User: How does a nanobody grip a patch of strands and loops where greasy side chains lie among charged ones? The target is a peptidase S24/S26A/S26B/S26C domain-containing protein from Sphingomonas sp. Leaf242.

Target sequence: MFKETFALDASVIEQVAPGRSTTPLTFKAIRVDTRVDAREIDLGAILLVDQAGPRIGRQGALMLYTYAGFAGVSEMFRHPDGTVELLRAADTSIRIALKDLRIWGQVLWIGQPAK

Starting nanobody: QVQLVESGGGLVQAGGSLRLSCAASGNISKDYVAGWYRQTPGSQRELVATIYNGNTGYAGNTNYVDSVKGRFTISGDNAKNTVYLQMSSLKPEDTAVYYCNLLFIDDSTNTLKLYWGQGTQVTVSS

In silico complex, binder last:
Amino acid sequence: MFKETFALDASVIEQVAPGRSTTPLTFKAIRVDTRVDAREIDLGAILLVDQAGPRIGRQGALMLYTYAGFAGVSEMFRHPDGTVELLRAADTSIRIALKDLRIWGQVLWIGQPAK
Amino acid sequence: QVQLVESGGGLVQAGGSLRLSCAASGNISKDYVAGWYRQTPGSQRELVATIYNGNTGYAGNTNYVDSVKGRFTISGDNAKNTVYLQMSSLKPEDTAVYYCNLLFIDDSTNTLKLYWGQGTQVTVSS
Repeated sequence: MFKETFALDASVIEQVAPGRSTTPLTFKAIRVDTRVDAREIDLGAILLVDQAGPRIGRQGALMLYTYAGFAGVSEMFRHPDGTVELLRAADTSIRIALKDLRIWGQVLWIGQPAK
Repeated sequence: QVQLVESGGGLVQAGGSLRLSCAASGNISKDYVAGWYRQTPGSQRELVATIYNGNTGYAGNTNYVDSVKGRFTISGDNAKNTVYLQMSSLKPEDTAVYYCNLLFIDDSTNTLKLYWGQGTQVTVSS
């Protein structure tokens, strides 16, 4: 079944991310069509991503990122020395320089396909 | 649909240079992460270099595995949808099949996609 078109209107975005601006369009529903390094995100998952610029340093902020050529979704926070700590899927963390990360946006909501 | 074609591999003497190209056919995003990887028989594919390639005016950040720093340079040319790996001061241990990949959000389908090329052989003789 072809499922490449997926649109969310402003009322759905307000329910899943209350208080965030929906105009101009800064949010996208992005389907995952490659494996990502993340806990409990399978192929076909839908990520609601805020592309209006990442904010690193807040506790609990999930980011869609690329590191070392692979995509992932992880909580991130910034250390005082300017490095970023990523919480990885195996309950471990890594600490890397911000310049080595490519951040696509903050993940606000994750929809998984039913098993 | 995107296809990646690597070229520029071949046989070269130690100390020599090669330039690998990875040409993408099809519509790709102007914002992508590209990488070069290499693999020898019996080993896992290892990262060589990555670049974030953005619109006109974006200076892409690069990352290299330590064994190639100062010898290899990754670059991109958005006008040609092509990513390059300039290899200098080649050593026999650089002998491998080299693969490129592209990772981007495809705006026409709102899908996170990863594409691989088929590989090009680099052989460095001593």

Model: It must cover nonpolar surface while replacing the hydrogen bonds that polar groups lose when water leaves. All structures and outcomes here come from computer predictions of the interface, not from measurements. Numbering runs sequentially along each chain, without an antibody scheme.

Initially, the binder's CDR3 pairs backbones with target R31 and D33, covers target I30 and W104, and forms salt bridges with target K28 and D33. Each round mutates the binder and compares it with the incumbent, the best design so far.

User: Round 1 tries F104W/I105D/T109A/N110D, all in CDR3. What happens?

Model: The set is predicted to be severely damaging, leaving no reliable pose. Binder I105 lies against target I30 and W104 in the incumbent, and aspartate would put a charge on that greasy surface. This is a plausible cause, though the other mutations may contribute.

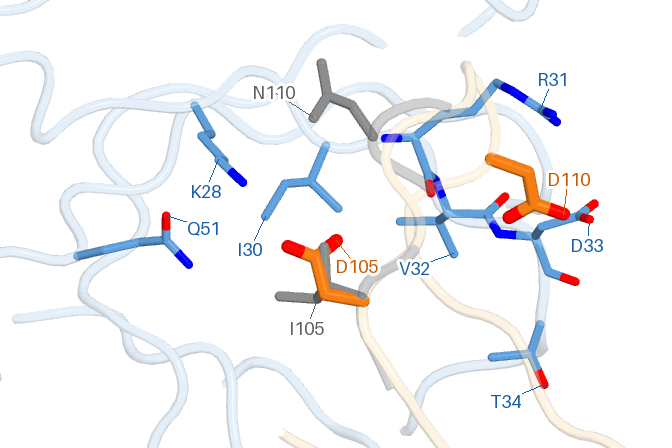
I105D and N110D near target K28, I30 and R31, with the variant laid onto the earlier pose; old side chains are gray, new ones orange and target residues blue. Throughout, dashed lines are the polar contacts of just the one model drawn; some don't hold up in repeat predictions, and the text doesn't count them.

User: And T56S/L103E/N110G in round 2?

Model: These are predicted to be damaging. Binder L103 originally rests on target A71 and W104, while binder N110 hydrogen-bonds to the backbone of target R31. The variant has no dependable placement, so what glutamate and glycine do instead is unclear.

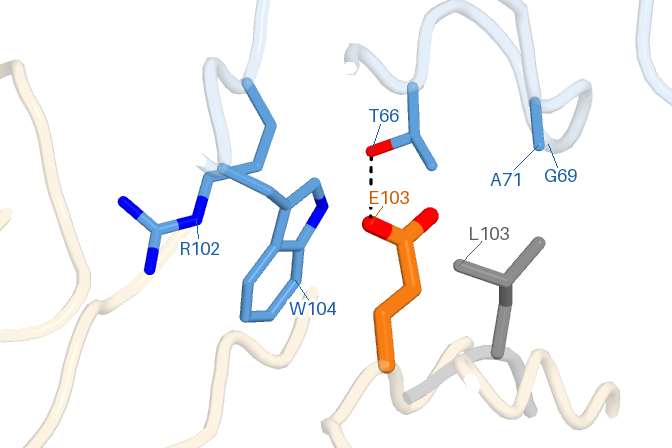
L103E with target T66, A71, R102 and W104.

User: Round 3 is T56S/T109Q/T111S.

Model: This combination is predicted to be advantageous and becomes the incumbent. Binder S111 keeps threonine's contacts with target R31 and D33 and adds a hydrogen bond to the aspartate, a natural partner for a hydroxyl. Binder Q109 reaches target M1, and binder Y58 gains target L101. Together these may outweigh the new proximity of two positive charges, binder K113 and target R31.

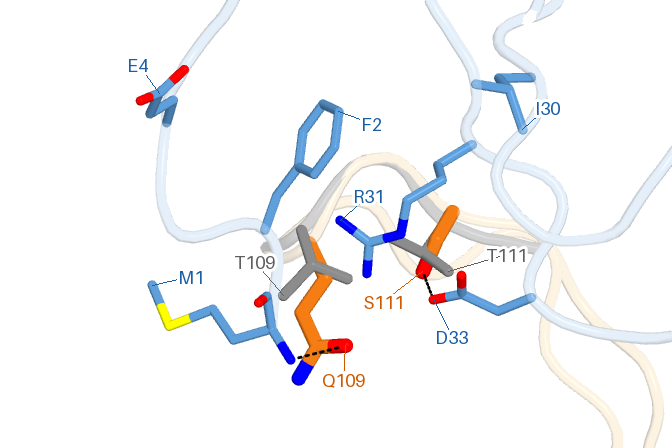
T111S and T109Q with target M1, R31 and D33.

User: How does Y52R/L112R/K113F fare in round 4?

Model: It is predicted to be highly damaging, with no credible pose. Arginine replaces binder Y52, which touches the positively charged target R102, so repulsion is possible. Binder L112 also exchanges a hydrocarbon side chain for a charged one, and phenylalanine cannot continue binder K113's salt bridge to target D33.

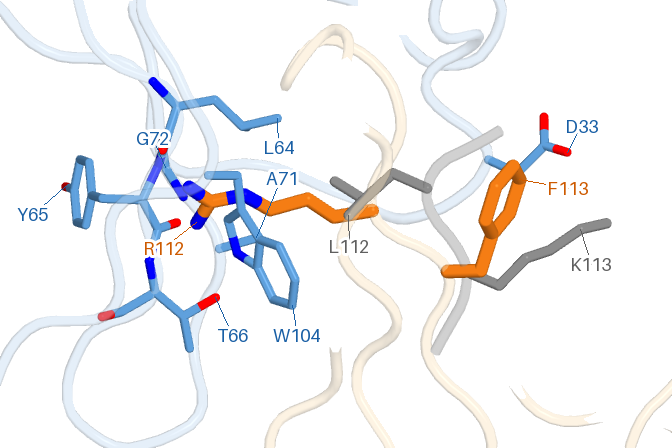
L112R and K113F near target D33, L64 and T66, with the variant laid onto the earlier pose.

User: Round 5 combines G54S/L103E/N110G/L114I.

Model: The result is predicted to be advantageous, and all four are carried forward. The pose shifts. Binder E103 still touches target W104, but now also forms a salt bridge with target R102 and a hydrogen bond to target T66, giving its carboxylate partners that leucine cannot use.

Binder I114 lies on target T66, G69 and F70, whereas leucine touched target T34. Binder G110 preserves the backbone bond to target R31, and binder S54 has no steady contact. L103E and N110G also appear in round 2, so their value seems to depend on the surrounding sequence.

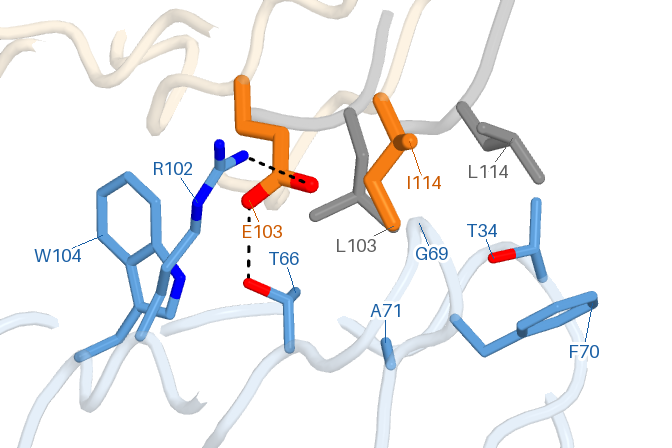
L103E and L114I with target T66, G69, F70, R102 and W104.

User: What about T50E/S108Y/L112W/K113Y in round 6?

Model: They are predicted to be severely damaging, and no convincing pose emerges. In the incumbent, binder L112 now nestles against target L64, T66 and W104, where tryptophan may not fit. The set also replaces binder T50, which hydrogen-bonds to target R102, and removes the charge facing target D33.

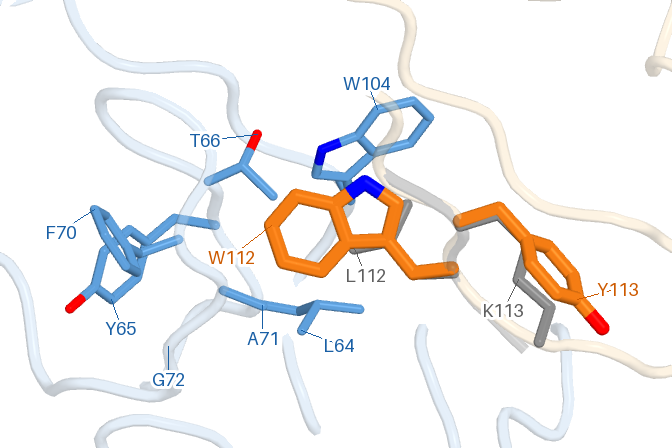
L112W and K113Y near target L64, T66 and W104, with the variant laid onto the earlier pose.

User: Round 7 tries T50S/D107G/S108D/L112I.

Model: This too is predicted to be very damaging, although a pose survives. Binder G107 trades aspartate's salt bridge with target K28 for a backbone hydrogen bond to target T5. Binder S50 loses the hydrogen bond to target R102, and binder I114 slips off target T66. Binder I112 keeps leucine's partners, so the lost interactions are the more visible explanation.

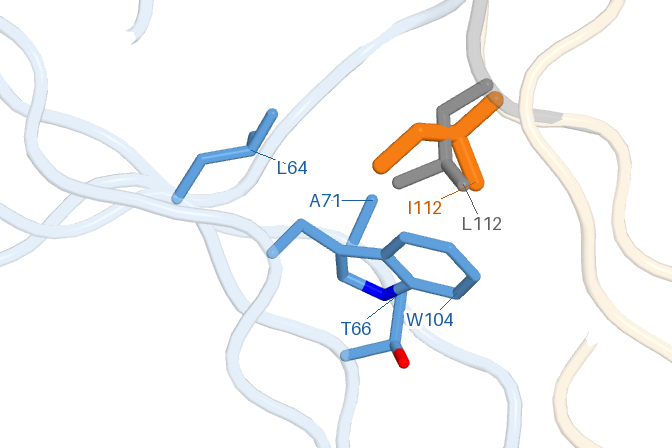
L112I with target L64, T66, A71 and W104.

User: Round 8 brings G35L/N101R/D107W/G110N.

Model: Together they are predicted to be strongly damaging, with no trustworthy placement. Binder N101 hydrogen-bonds to target R102, so arginine there could set like charges together. Leucine adds bulk at binder position 35, near the same target residue, and D107W removes the acid paired with target K28.

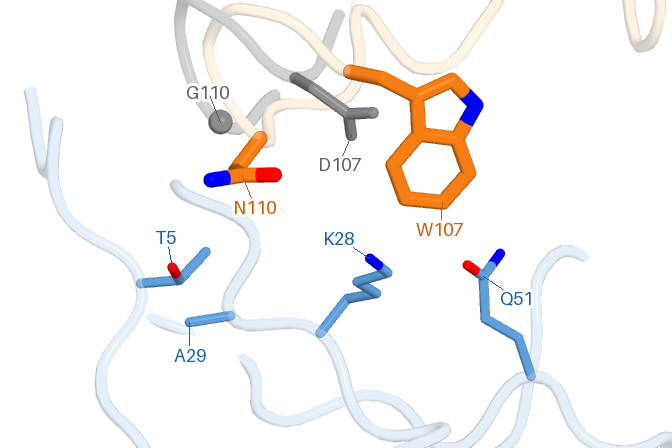
G110N and D107W with target T5, K28, A29 and Q51.

User: And V33Q/F104K/G110Y/K113H in round 9?

Model: The group is predicted to be severely damaging and yields no reliable pose. Binder V33, in CDR1, sits against target R102 and W104, where glutamine is longer and more polar. Histidine, usually uncharged, is probably also a poor substitute for the lysine paired with target D33.

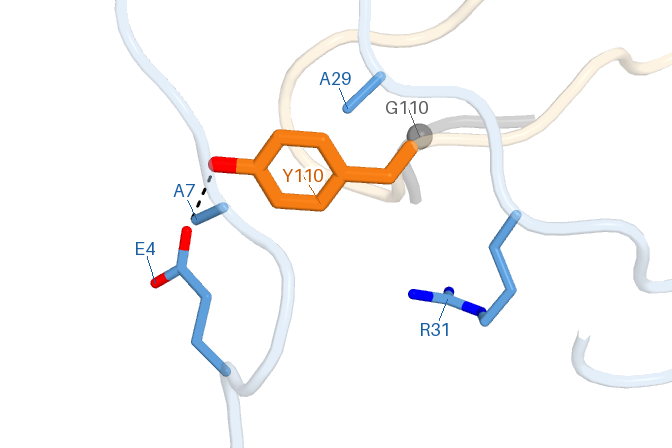
G110Y with target E4, A7, A29 and R31.

User: Round 10 is F104Y/I105V/L112V.

Model: Conservative as they look, these are predicted to be highly damaging, and the pose becomes uncertain. Binder I105 covers target K28, I30 and W104, while binder L112 covers target L64, T66 and W104. Shortening both may leave gaps around that tryptophan, although F104Y cannot be excluded as a cause.

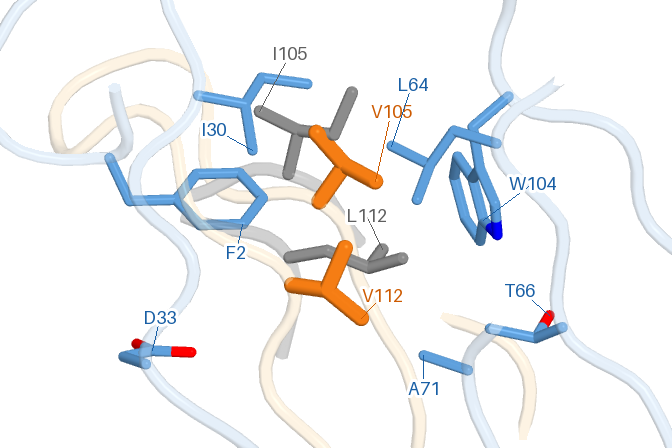
L112V and I105V with target I30, L64, T66 and W104.

User: What does G35Q/S108T/Q109Y/L112I do in round 11?

Model: It is predicted to be very damaging, with no dependable pose. Binder positions 35, 108 and 109 only graze the target, so their contacts explain little. Glutamine may crowd the space glycine leaves, or isoleucine's branching may fit less well than leucine at binder position 112.

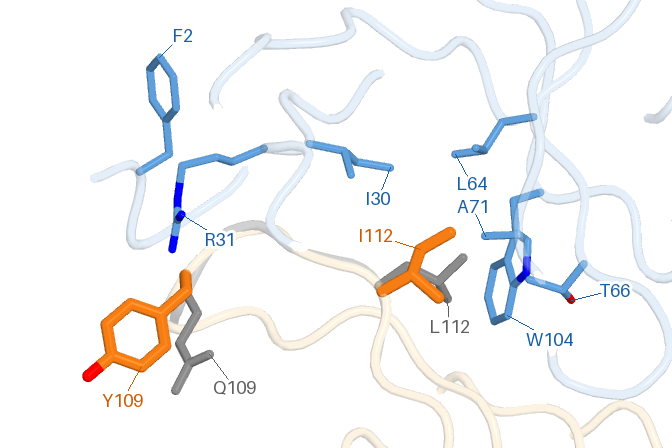
L112I and Q109Y with target I30, R31, L64 and W104.

User: Round 12 tries Y52A/F104W/G110A/K113R.

Model: These are predicted to be damaging, though less severely. Binder A110 retains the backbone bond to target R31, and binder R113 the salt bridge to target D33. Y52A gives up only faint contact with target L101 and R102, and F104W leaves a glancing contact unchanged. The contacts do not really explain the decline.

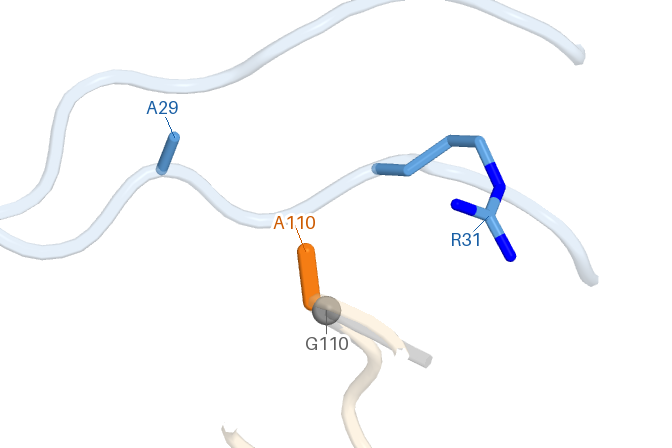
G110A with target A29 and R31.

User: How about V33E/E103M/S108T/G110W in round 13?

Model: The set is predicted to be damaging. The pose shifts, and binder M103 touches target T66 and W104 without glutamate's hydrogen bond or salt bridge. Binder E33 keeps valine's contacts but supplies no replacement bridge, and binder N101 loses its bond to target R102. Binder W110 gains target F6 and A29, apparently too little to offset the polar losses.

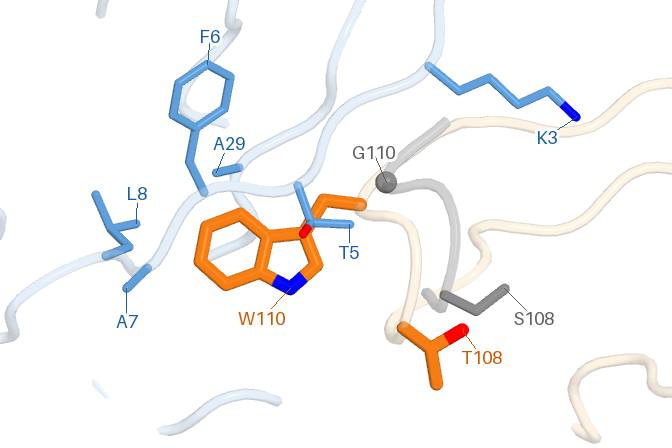
G110W and S108T with target T5, F6 and A29.

User: Round 14 combines D31G/S56T/G57I/D106S.

Model: This is predicted to be advantageous and becomes the incumbent, with a shifted pose. In CDR2, binder I57 now leans on target W104, where glycine had no steady contact, and the restored binder T56 brushes the same ring. Covering more aromatic surface plausibly helps. Binder positions 31 and 106 make no steady contact before or after, but losing two negative charges could also matter.

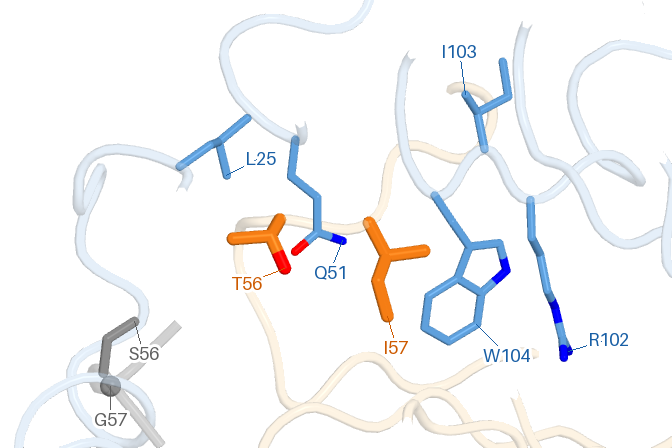
G57I and S56T with target L25, I103 and W104, with the old binder laid onto the new pose.

User: And S54H/T56D/Y58W/S111N in round 15?

Model: They are predicted to be severely damaging, leaving no convincing pose. Binder Y58 rests on target P54 and I103, where a larger ring may not fit. T56D puts charge near target W104, and S111N replaces the hydroxyl bonded to target D33.

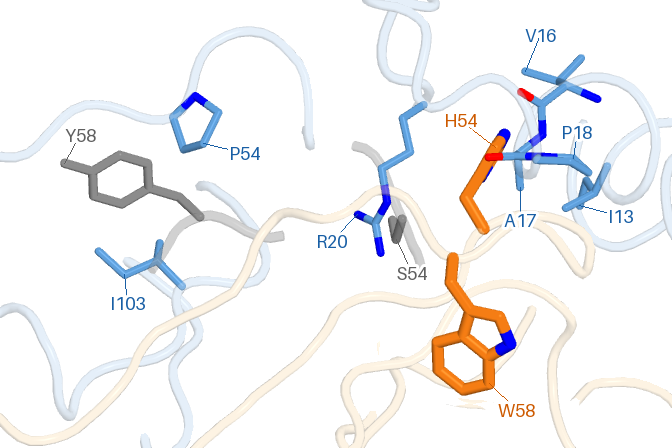
Y58W and S54H near target P18, P54 and I103, with the variant laid onto the earlier pose.

User: Round 16 is G31N/T50V/Y52E/I114R.

Model: The outcome is predicted to be strongly damaging, with no credible placement. Of the replaced binder residues, only I114 makes substantial contact, against target T66 and G69. A long, charged arginine may suit that close packing poorly.

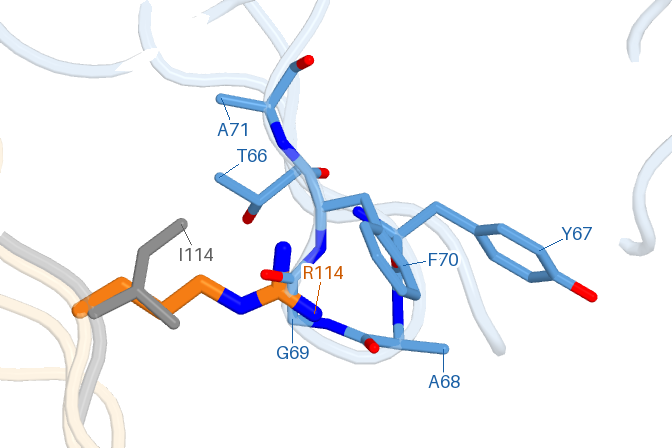
I114R near target T66, G69 and F70, with the variant laid onto the earlier pose.

User: What follows from N55L/F104L/Q109Y/K113Y in round 17?

Model: This combination is predicted to be highly damaging, and its pose is unreliable. Tyrosine cannot maintain binder K113's salt bridge to target D33. The other replaced residues only skim the target, though they might help shape the binder's loops.

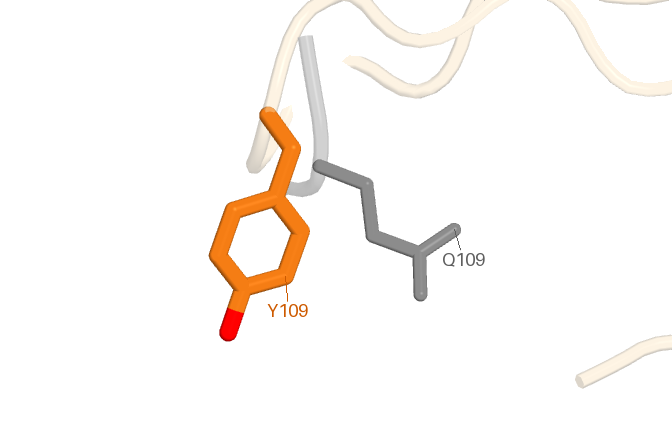
Q109Y with the variant laid onto the earlier pose and no target residue close enough to draw.

User: Round 18 tries T50L/I57F/I105L/L112V.

Model: These are predicted to be severely damaging, again without a dependable pose. Binder I57, I105 and L112 all touch target W104. Their replacements remain hydrophobic, which suggests that shape matters too, although T50L also adds bulk near target R102.

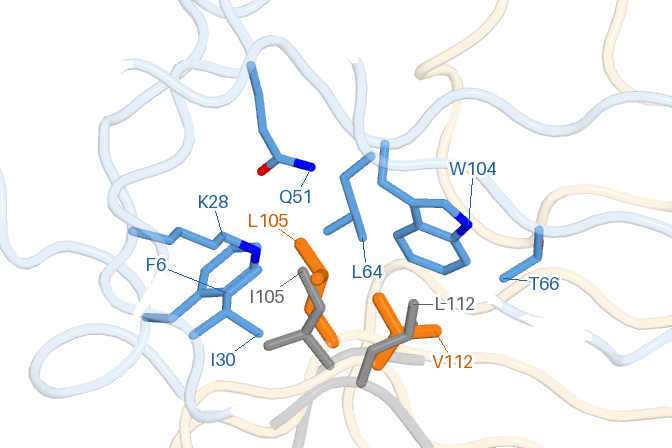
I105L and L112V near target I30, L64 and W104, with the variant laid onto the earlier pose.

User: Which design is best overall?

Model: The round 14 design is predicted to be far better than the start, with moderate confidence in its interface. It carries D31G/G54S/G57I/L103E/D106S/T109Q/N110G/T111S/L114I.

Final sequence: QVQLVESGGGLVQAGGSLRLSCAASGNISKGYVAGWYRQTPGSQRELVATIYNSNTIYAGNTNYVDSVKGRFTISGDNAKNTVYLQMSSLKPEDTAVYYCNLEFISDSQGSLKIYWGQGTQVTVSS

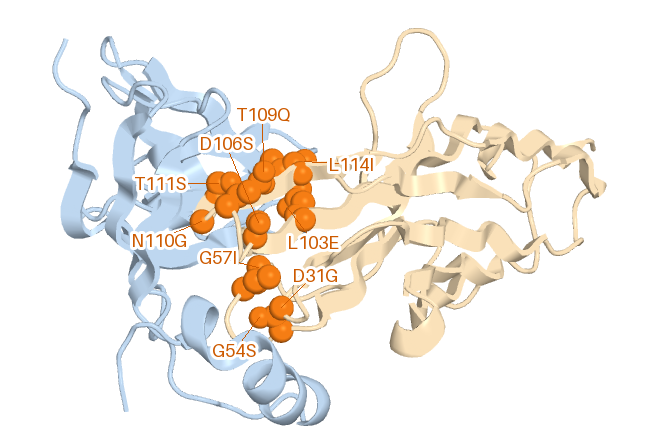
The final complex, with the target pale blue, the binder pale orange and side chains that differ from the start as orange spheres.

User: What does this target want from a binder?

Model: The predictions favor a fitted nonpolar cover around target W104, supplied by binder V33, I57, I105 and L112. Nearby, binder I114 covers target T66 and G69, and binder Y58 covers target P54 and I103. The binder's framework extends the contact, with Y37 and W116 on target A68 and L47 on target D100.

They also favor matched polar partners. Target R102 takes an acid at binder position 103 and an amide at 101. Target D33 takes a small hydroxyl at binder position 111 and a positive charge at 113, while binder G110 pairs backbones with target R31.

The modelled results argue against adding charge to the nonpolar cover, resizing or reshaping binder residues 105 and 112, placing positive charge beside target R102, or removing the salt bridges. Every round changes several residues, so these preferences are inferences from combinations.